# Reshaping a minibinder against a DUF3310 protein

The target was a DUF3310 domain-containing protein from Hyphomicrobiales.

Target sequence: MTHRHIDPKGWTLAKIDDVIGYGGLPAWLELRDAVRSDPNLLPKIRRIASHGTKHGEDIDAYRFWLNIADHLEGEHKAKAAPVGE

Starting binder: SEEEAAEVAERAFRLKRALFAFVQKRFEENPGEDPEASEEKALAAGAFILQVLEESDSLERLKRVVREIREELKRIFGVGDEEIEEVLEEAEQ

Folding the sequences together gives this model.
């Protein structure tokens, strides 16, 4: 599929892993902003965070991001579900 | 000593686990707050905890870092010393 790309289009699984495990607050906020613009990133984040929680040396960041992903998904569904507009 | 280094590493690991649990609980317990503000507070707290605990390499440094974390969490979440001390005491055994 050859469509236009936005700044978040470079959110590969490897980049997300690097941000969650080794990034600082600016990188974490950038990922949060990317998810708010494109909720389709959530499955990638959950995949990385679930793997890191089981196999990472520092699992706390990954476990934390599972919770963040739950929150962002819930917020997205709340905006989409209850009422037009 | 090797025993002290191992104790520092183990204690830092347990503190990190307990502190992230606290942050996650505060984040989950704010259903009426502005979601973006709540997210920023949680992310700031989590990133700070990771940064300062990763740098702890002695019992003296660890106690200093714990004090810094306490003050930062109080500023971010508006919680009192009792709530934070409970988390920290559990991690210390």
């Amino acid at each position: 599929m050859t469509h236009r790309h936005i700044d978040p289009k470079g959110w590969t699984l490897a980049k997300i892993d690097d941000v969650i495990g080794y990034g600082g607050l600016p990188a974490w906020l950038e990922l949060r902003d990317a998810v708010r613009s494109d909720p389709n990133l959530l499955p990638k984040i959950r995949r990385i965070a679930s793997h890191g929680t089981k196999h990472g040396e520092d699992i706390d960041a990954y476990r934390f991001w599972l919770n963040i992903a739950d929150h962002l998904e819930g917020e997205h569904k709340a905006k989409a579900a209850p009422v037009g507009e | 000593s090797e025993e002290e280094a191992a104790e520092v590493a183990e204690r830092a690991f347990r503190l990190k686990r307990a502190l992230f649990a606290f942050v996650q609980k505060r984040f989950e317990e704010n259903p009426g707050e502005d979601p973006e503000a709540s997210e920023e507070k949680a992310l700031a707290a989590g990133a700070f905890i990771l940064q300062v605990l990763e740098e702890s390499d002695s019992l003296e440094r660890l106690k200093r870092v714990v004090r810094e974390i306490r003050e930062e969490l109080k500023r971010i979440f508006g919680v009192g010393d009792e709530e934070i001390e409970e988390v920290l005491e559990e991690a210390e055994q």

Every structure and binding effect described here was computed, and none was measured.

## Charged contacts and the hydrophobic center

The first mutant was K16->P/E39->Q. On binder helix 1, K16 formed a salt bridge with the target's D58 and touched D60. On helix 2, E39 paired with the target's R32 and R36, hydrogen-bonded to H71 and lay near L72 and the like-charged E75. The mutation sharply compromised predicted affinity. No reliable complex emerged, perhaps because proline both removes a charge and disrupts a helix, so the starting design remained the template for further swaps.

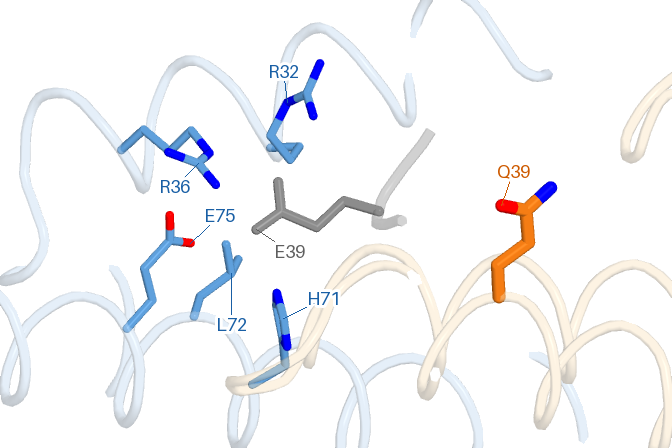
E39->Q laid onto the template's pose near target R32, R36, H71, L72 and E75, with the old side chain gray, the new one orange and target residues blue. The close-ups each come from a single predicted structure, whose polar contacts are dashed; a bond that most other predictions lack is treated as absent in the text.

Q24->N/E39->Q/L43->F combined that glutamine with swaps at Q24, which touched the target's N67, and L43, nestled among its W28, R32, W65 and I68. The predicted effect on binding was strongly unfavorable. N24 hydrogen-bonded to target N67 and nearby backbone, Q39 lacked the old salt bridges, and F43 reached further, to L29 and F64. The whole binder shifted, possibly to accommodate the ring.

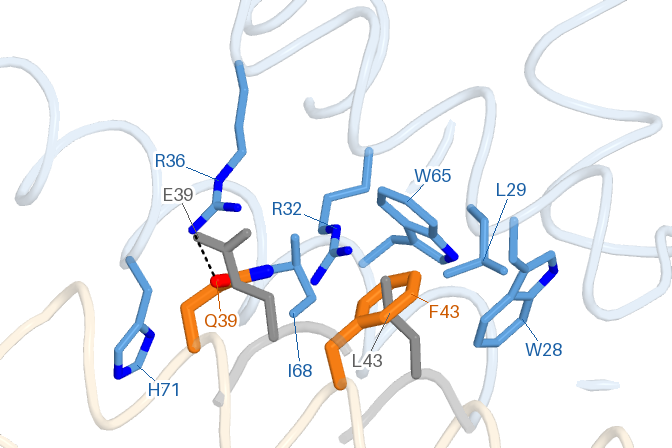
L43->F and E39->Q near target W28, L29, R32, R36, W65, I68 and H71.

In F27->Y/E40->D/A47->T, the old phenylalanine rested against the target's I68 and H71, the glutamate paired with R32, and the alanine met L25 and W28. Following these swaps, predicted binding was greatly reduced. All three replacements kept those partners, and T47 added target G24, but binder E39 lost H71. These modest changes did not readily explain so large a drop.

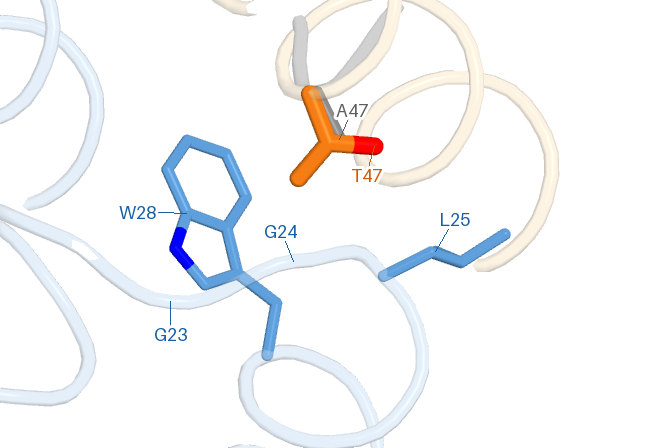
A47->T beside target G23, G24, L25 and W28.

F27->Y/E36->Q/E39->R repeated the tyrosine, neutralized E36 beside the target's R36, and reversed the charge of E39. Taken together, the swaps appeared to disfavor binding heavily, and the model could not place the binder with confidence. An arginine facing the target's R32 and R36 would plausibly be repelled.

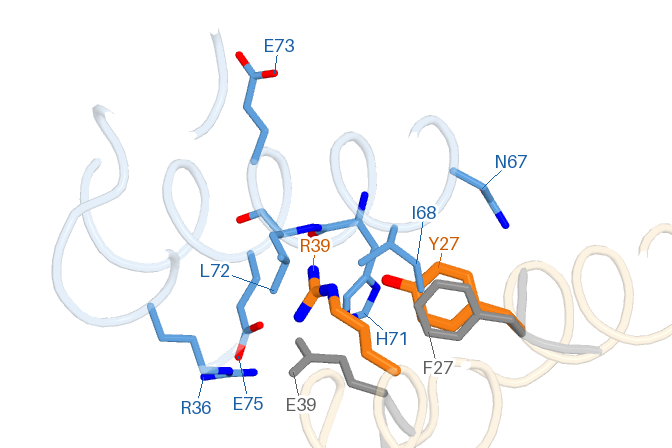
E39->R and F27->Y laid onto the template's pose near target R36, N67, I68, H71, L72, E73 and E75.

F27->D/E28->S replaced the ring lying against target I68 and H71, along with a neighbor that had no steady contact. The mutation severely weakened predicted affinity and left no dependable pose. Aspartate is short and charged, so it was probably a poor cover for an isoleucine.

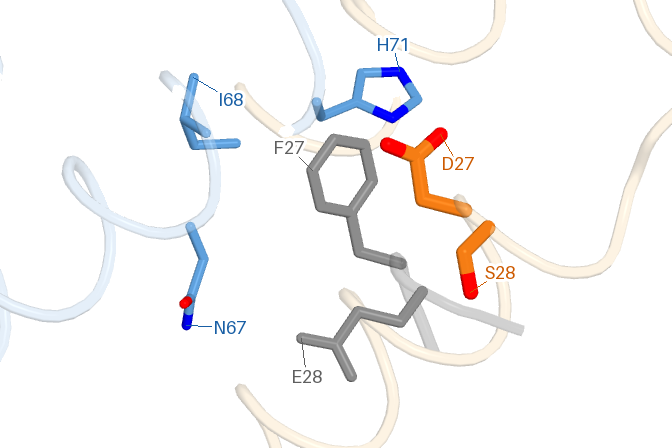
F27->D and E28->S near target N67, I68 and H71.

E39->N/A42->V/L43->Y altered three helix 2 residues: the partner of the target's R32 and R36, an alanine against its F64, and the central leucine. The computed effect was very unfavorable, with no convincing docking. Enlarging two neighbors may have crowded the center, while asparagine gave up both charge and reach.

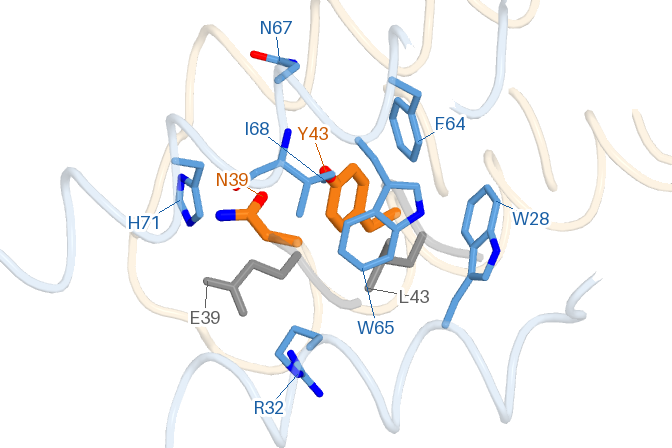
L43->Y and E39->N laid onto the template's pose near target W28, R32, F64, W65, N67, I68 and H71.

R17->K/Q24->L/L43->M touched both helices. R17 formed a salt bridge with the target's D60, close to its R63, while Q24 met N67 and L43 filled the hydrophobic center. After these swaps, predicted binding fell steeply and the pose became uncertain. Two of the changes were conservative and the third put a nonpolar group by the target's N67, but none could be singled out.

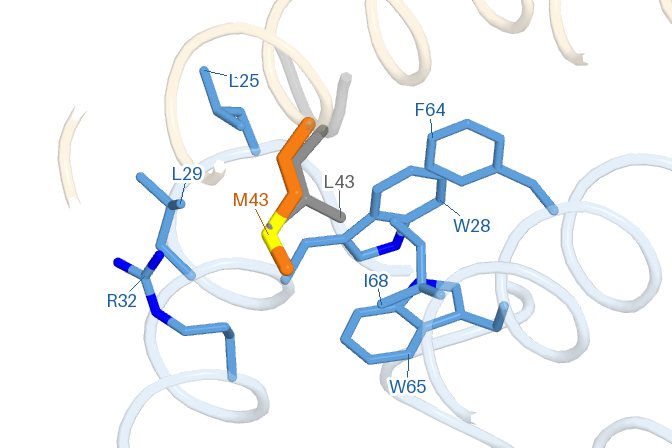
L43->M among target L25, W28, L29, R32, F64, W65 and I68.

## The rim and the flanking contacts

P35->L/E39->Y changed a proline that touched the target's E75 and the glutamate that paired with its arginines. This pair appeared strongly detrimental to modelled binding, yielding no trustworthy complex. Tyrosine may have been too bulky for that polar site, and losing proline could have altered the start of helix 2.

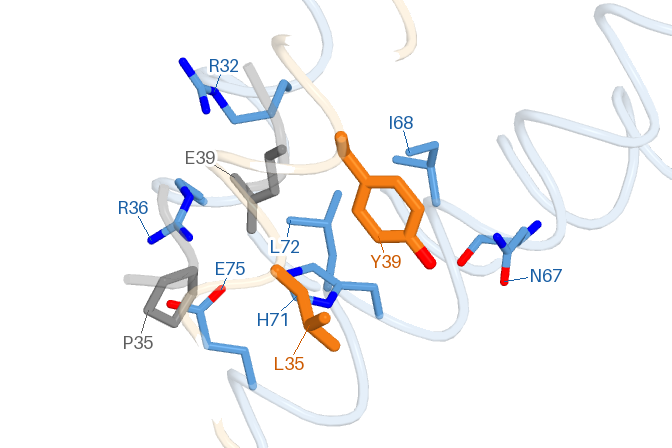
E39->Y and P35->L laid onto the template's pose near target R32, R36, N67, I68, H71, L72 and E75.

F27->Y/E28->A added a hydroxyl to the ring against target I68 and H71 and trimmed a glutamate with no regular partner. The mutation badly compromised predicted affinity, and no binding mode stood out. Every mutant carrying Y27 had fared poorly, hinting that the hydroxyl was unwelcome, although it never came alone.

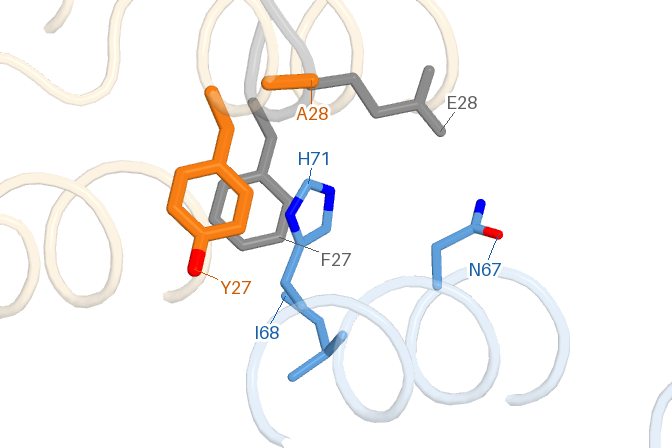
F27->Y and E28->A near target N67, I68 and H71.

R17->N/F20->N replaced the arginine paired with target D60 and the phenylalanine lying across D60 and F64. The expected effect on binding was deeply unfavorable, and the binder found no well-defined position. Small, neutral asparagines could presumably supply neither the salt bridge nor the aromatic packing.

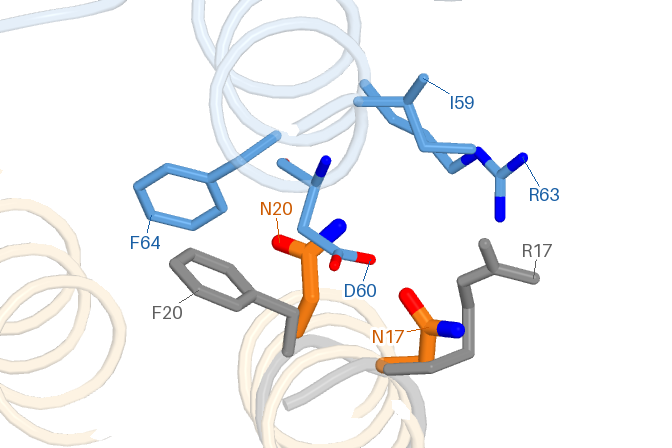
F20->N and R17->N laid onto the template's pose near target I59, D60, R63 and F64.

Q24->E/L43->F/A47->E changed the contact with target N67, the central leucine, and the alanine against target L25 and W28. With these swaps, predicted binding dropped sharply, again without a credible pose. A charge beside two hydrophobic residues, and a larger ring in the center, were both plausible causes.

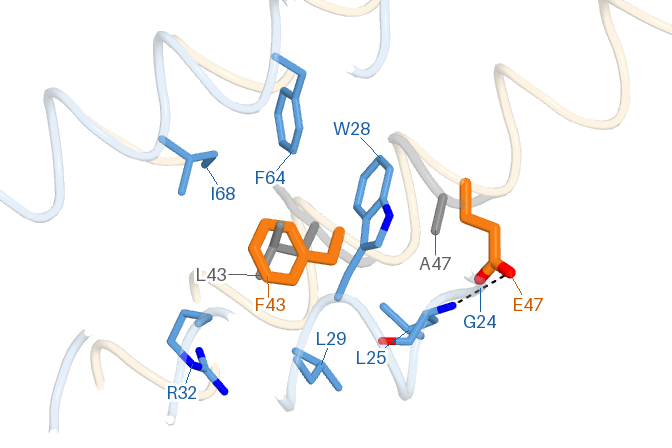
L43->F and A47->E near target G24, L25, W28, L29, R32, F64 and I68.

A21->E/E54->R involved one residue on each helix, neither in steady contact with the target. Together they appeared to favor binding in the model. E21 still had no partner, but R54 formed a salt bridge with the target's D58 and hydrogen-bonded to its G21 backbone. Trading a negative charge for a long, positive side chain near an aspartate likely helped, though the swaps were not separated. This mutant became the template.

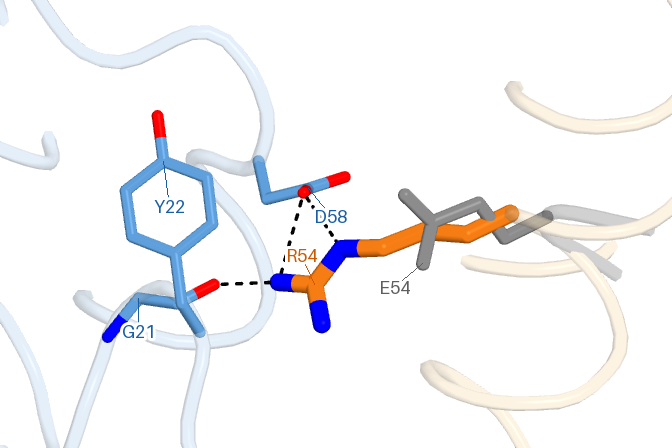
E54->R beside target G21, Y22 and D58.

## The polar networks at either end

K16->R/Q24->N/E39->Q revisited the lysine paired with target D58, the glutamine against N67, and the glutamate among R32, R36, H71 and E75. The mutation boosted predicted affinity and became the next template. R16 formed salt bridges with both D58 and D60 on the target, while binder R54 let go of D58. N24 hydrogen-bonded to target N67 and touched F64. Q39 hydrogen-bonded to all four of those polar neighbors, probably because an amide can donate and accept hydrogen bonds without repelling E75.

N24 and Q39 had both appeared in a poor mutant alongside F43. Their showing here cast suspicion on that phenylalanine, although the two backgrounds also differed elsewhere.

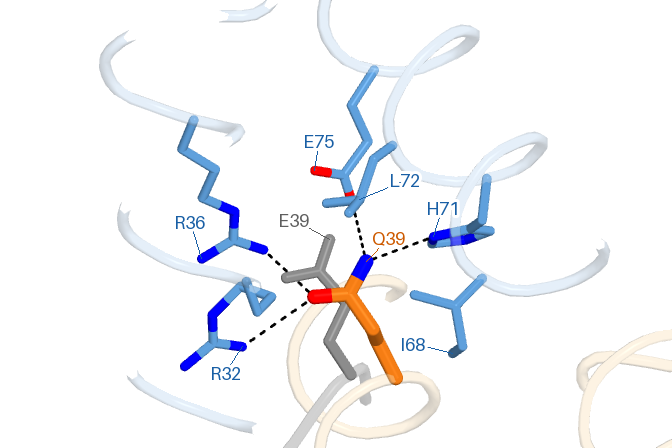
E39->Q among target R32, R36, I68, H71, L72 and E75.

R17->H/L43->I/A47->Q changed the arginine paired with target D60, the leucine now touching R32, F64, W65 and I68, and the alanine against L25 and W28. The predicted effect was strongly unfavorable. H17 stayed by target D60 without a salt bridge, and Q47 hydrogen-bonded to the G23 backbone. I43 met target W28 and L29 but lost F64 and W65, suggesting that branching nearer the backbone fitted this pocket poorly.

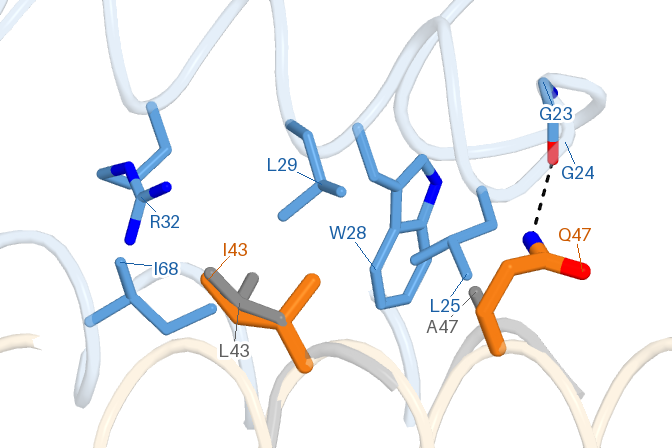
L43->I and A47->Q near target G23, G24, L25, W28, L29, R32 and I68.

## Around the target's W28 and L25

In K25->R/E28->D/G46->A, the lysine had no steady partner, the glutamate now hydrogen-bonded to target N67, and the glycine only grazed W28. Following these swaps, predicted binding was essentially unaltered, and the template was kept. R25 remained unengaged, D28 bonded to target N67 and H71, and A46 met W28 and F64. Binder V23 lost its contact with F64, so gains and losses may have balanced.

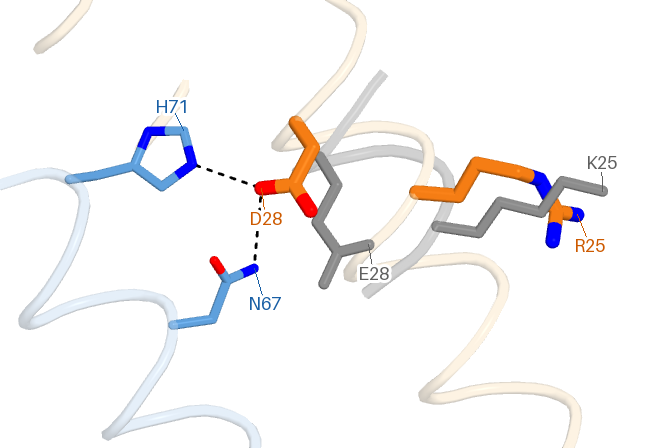
E28->D and K25->R near target N67 and H71.

G46->L/R54->H replaced the same glycine and the arginine that reached the target's G21 backbone and Y22. The pair appeared to disfavor binding greatly, with no reliably modelled complex. A space that accepted alanine may have been too tight for leucine, and histidine lacks arginine's reach.

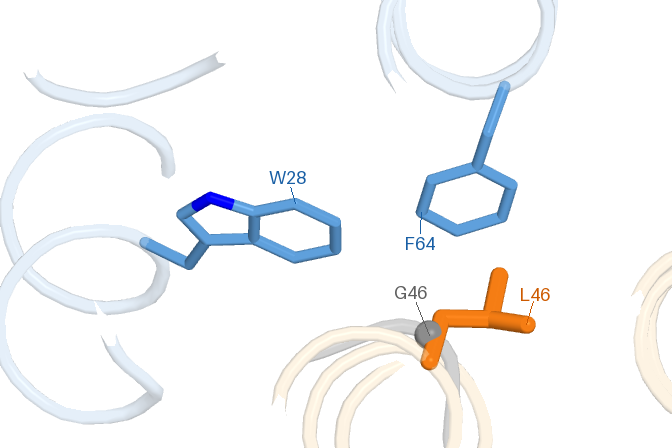
G46->L beside target W28 and F64.

R17->H/A47->Q again changed the partner of target D60 and the alanine against L25 and W28, this time retaining L43. The mutation lowered predicted affinity. H17 made a hydrogen bond to target D60 in place of the salt bridge, and Q47 again reached the G23 backbone. The drop was smaller than when L43->I was included, which pointed to a cost from isoleucine itself.

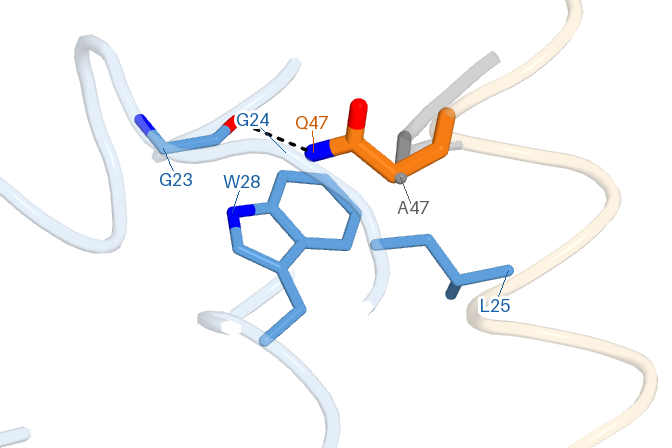
A47->Q beside target G23, G24, L25 and W28.

E28->D/A45->G/A47->Q changed the glutamate bonded to target N67, an alanine with no steady contact, and the alanine against L25 and W28. The computed effect was about neutral for binding, so the template stood. D28 and Q47 repeated their earlier hydrogen bonds, and G45 had no lasting partner. Since Q47 was tolerated here, H17 was the likelier liability in the previous mutant.

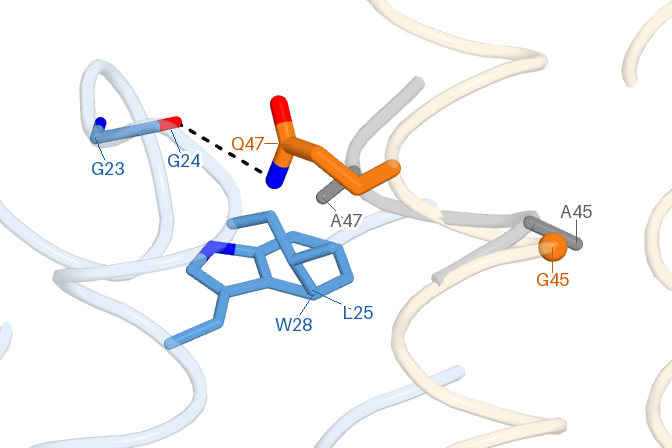
A47->Q and A45->G near target G23, G24, L25 and W28.

F13->L/A44->V swapped a ring that only brushed the target's E57 and an alanine against its L25. Afterward, predicted binding was much reduced. L13 had no steady contact, V44 still met target L25, and binder R17 lost its salt bridge to D60. That loss may have mattered, but the contacts did not reveal which swap caused it.

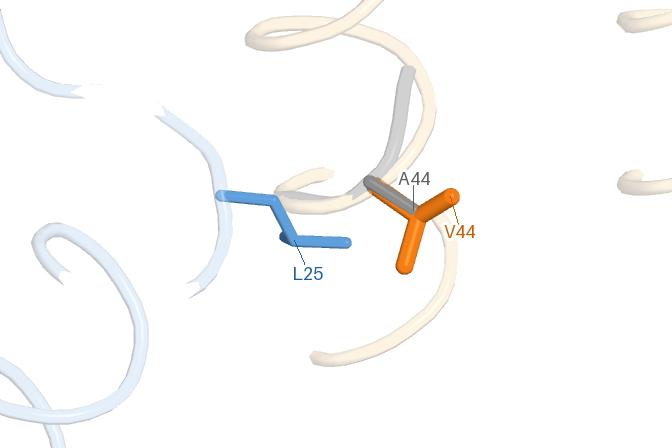
A44->V beside target L25.

## What this target wants

The best design carried K16->R/A21->E/Q24->N/E39->Q/E54->R. It was predicted to bind better than the start, with a confidently modelled interface.

Final binder: SEEEAAEVAERAFRLRRALFEFVNKRFEENPGEDPEASQEKALAAGAFILQVLRESDSLERLKRVVREIREELKRIFGVGDEEIEEVLEEAEQ

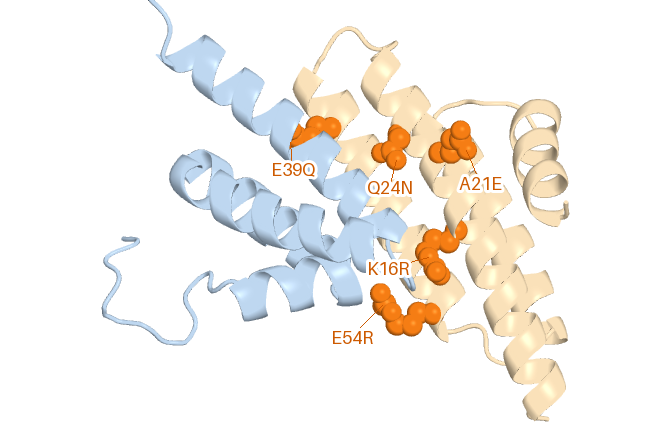
The final complex, with the target pale blue, the binder pale orange and the side chains that differ from the start shown as orange spheres.

The predictions favored a closely fitted hydrophobic center. Binder F20, V23 and A42 met the target's F64, F27 covered I68 and H71, and L43 sat among R32, F64, W65 and I68. A44, A47 and L50 lined the surface formed by target L25, W28 and A61.

At one end, they favored long, positive side chains: binder R16 and R17 at the target's D58 and D60, and R54 toward G21 and Y22. Elsewhere, they favored amides, with binder N24 at target N67 and Q39 in the mixed-charge cluster of R32, R36, H71 and E75. Acidic E36 and E40 on the binder paired with the target's two arginines there.

Most swaps came in groups, so the warnings are tentative. On the binder, the predictions argued against replacing L43, making F20 or F27 more polar, exchanging R17, and putting proline at 16, arginine or tyrosine at 39, or leucine at 46. Aspartate at 28, alanine at 46 and glutamine at 47 could be tolerated, but their extra contacts came with no clear predicted gain.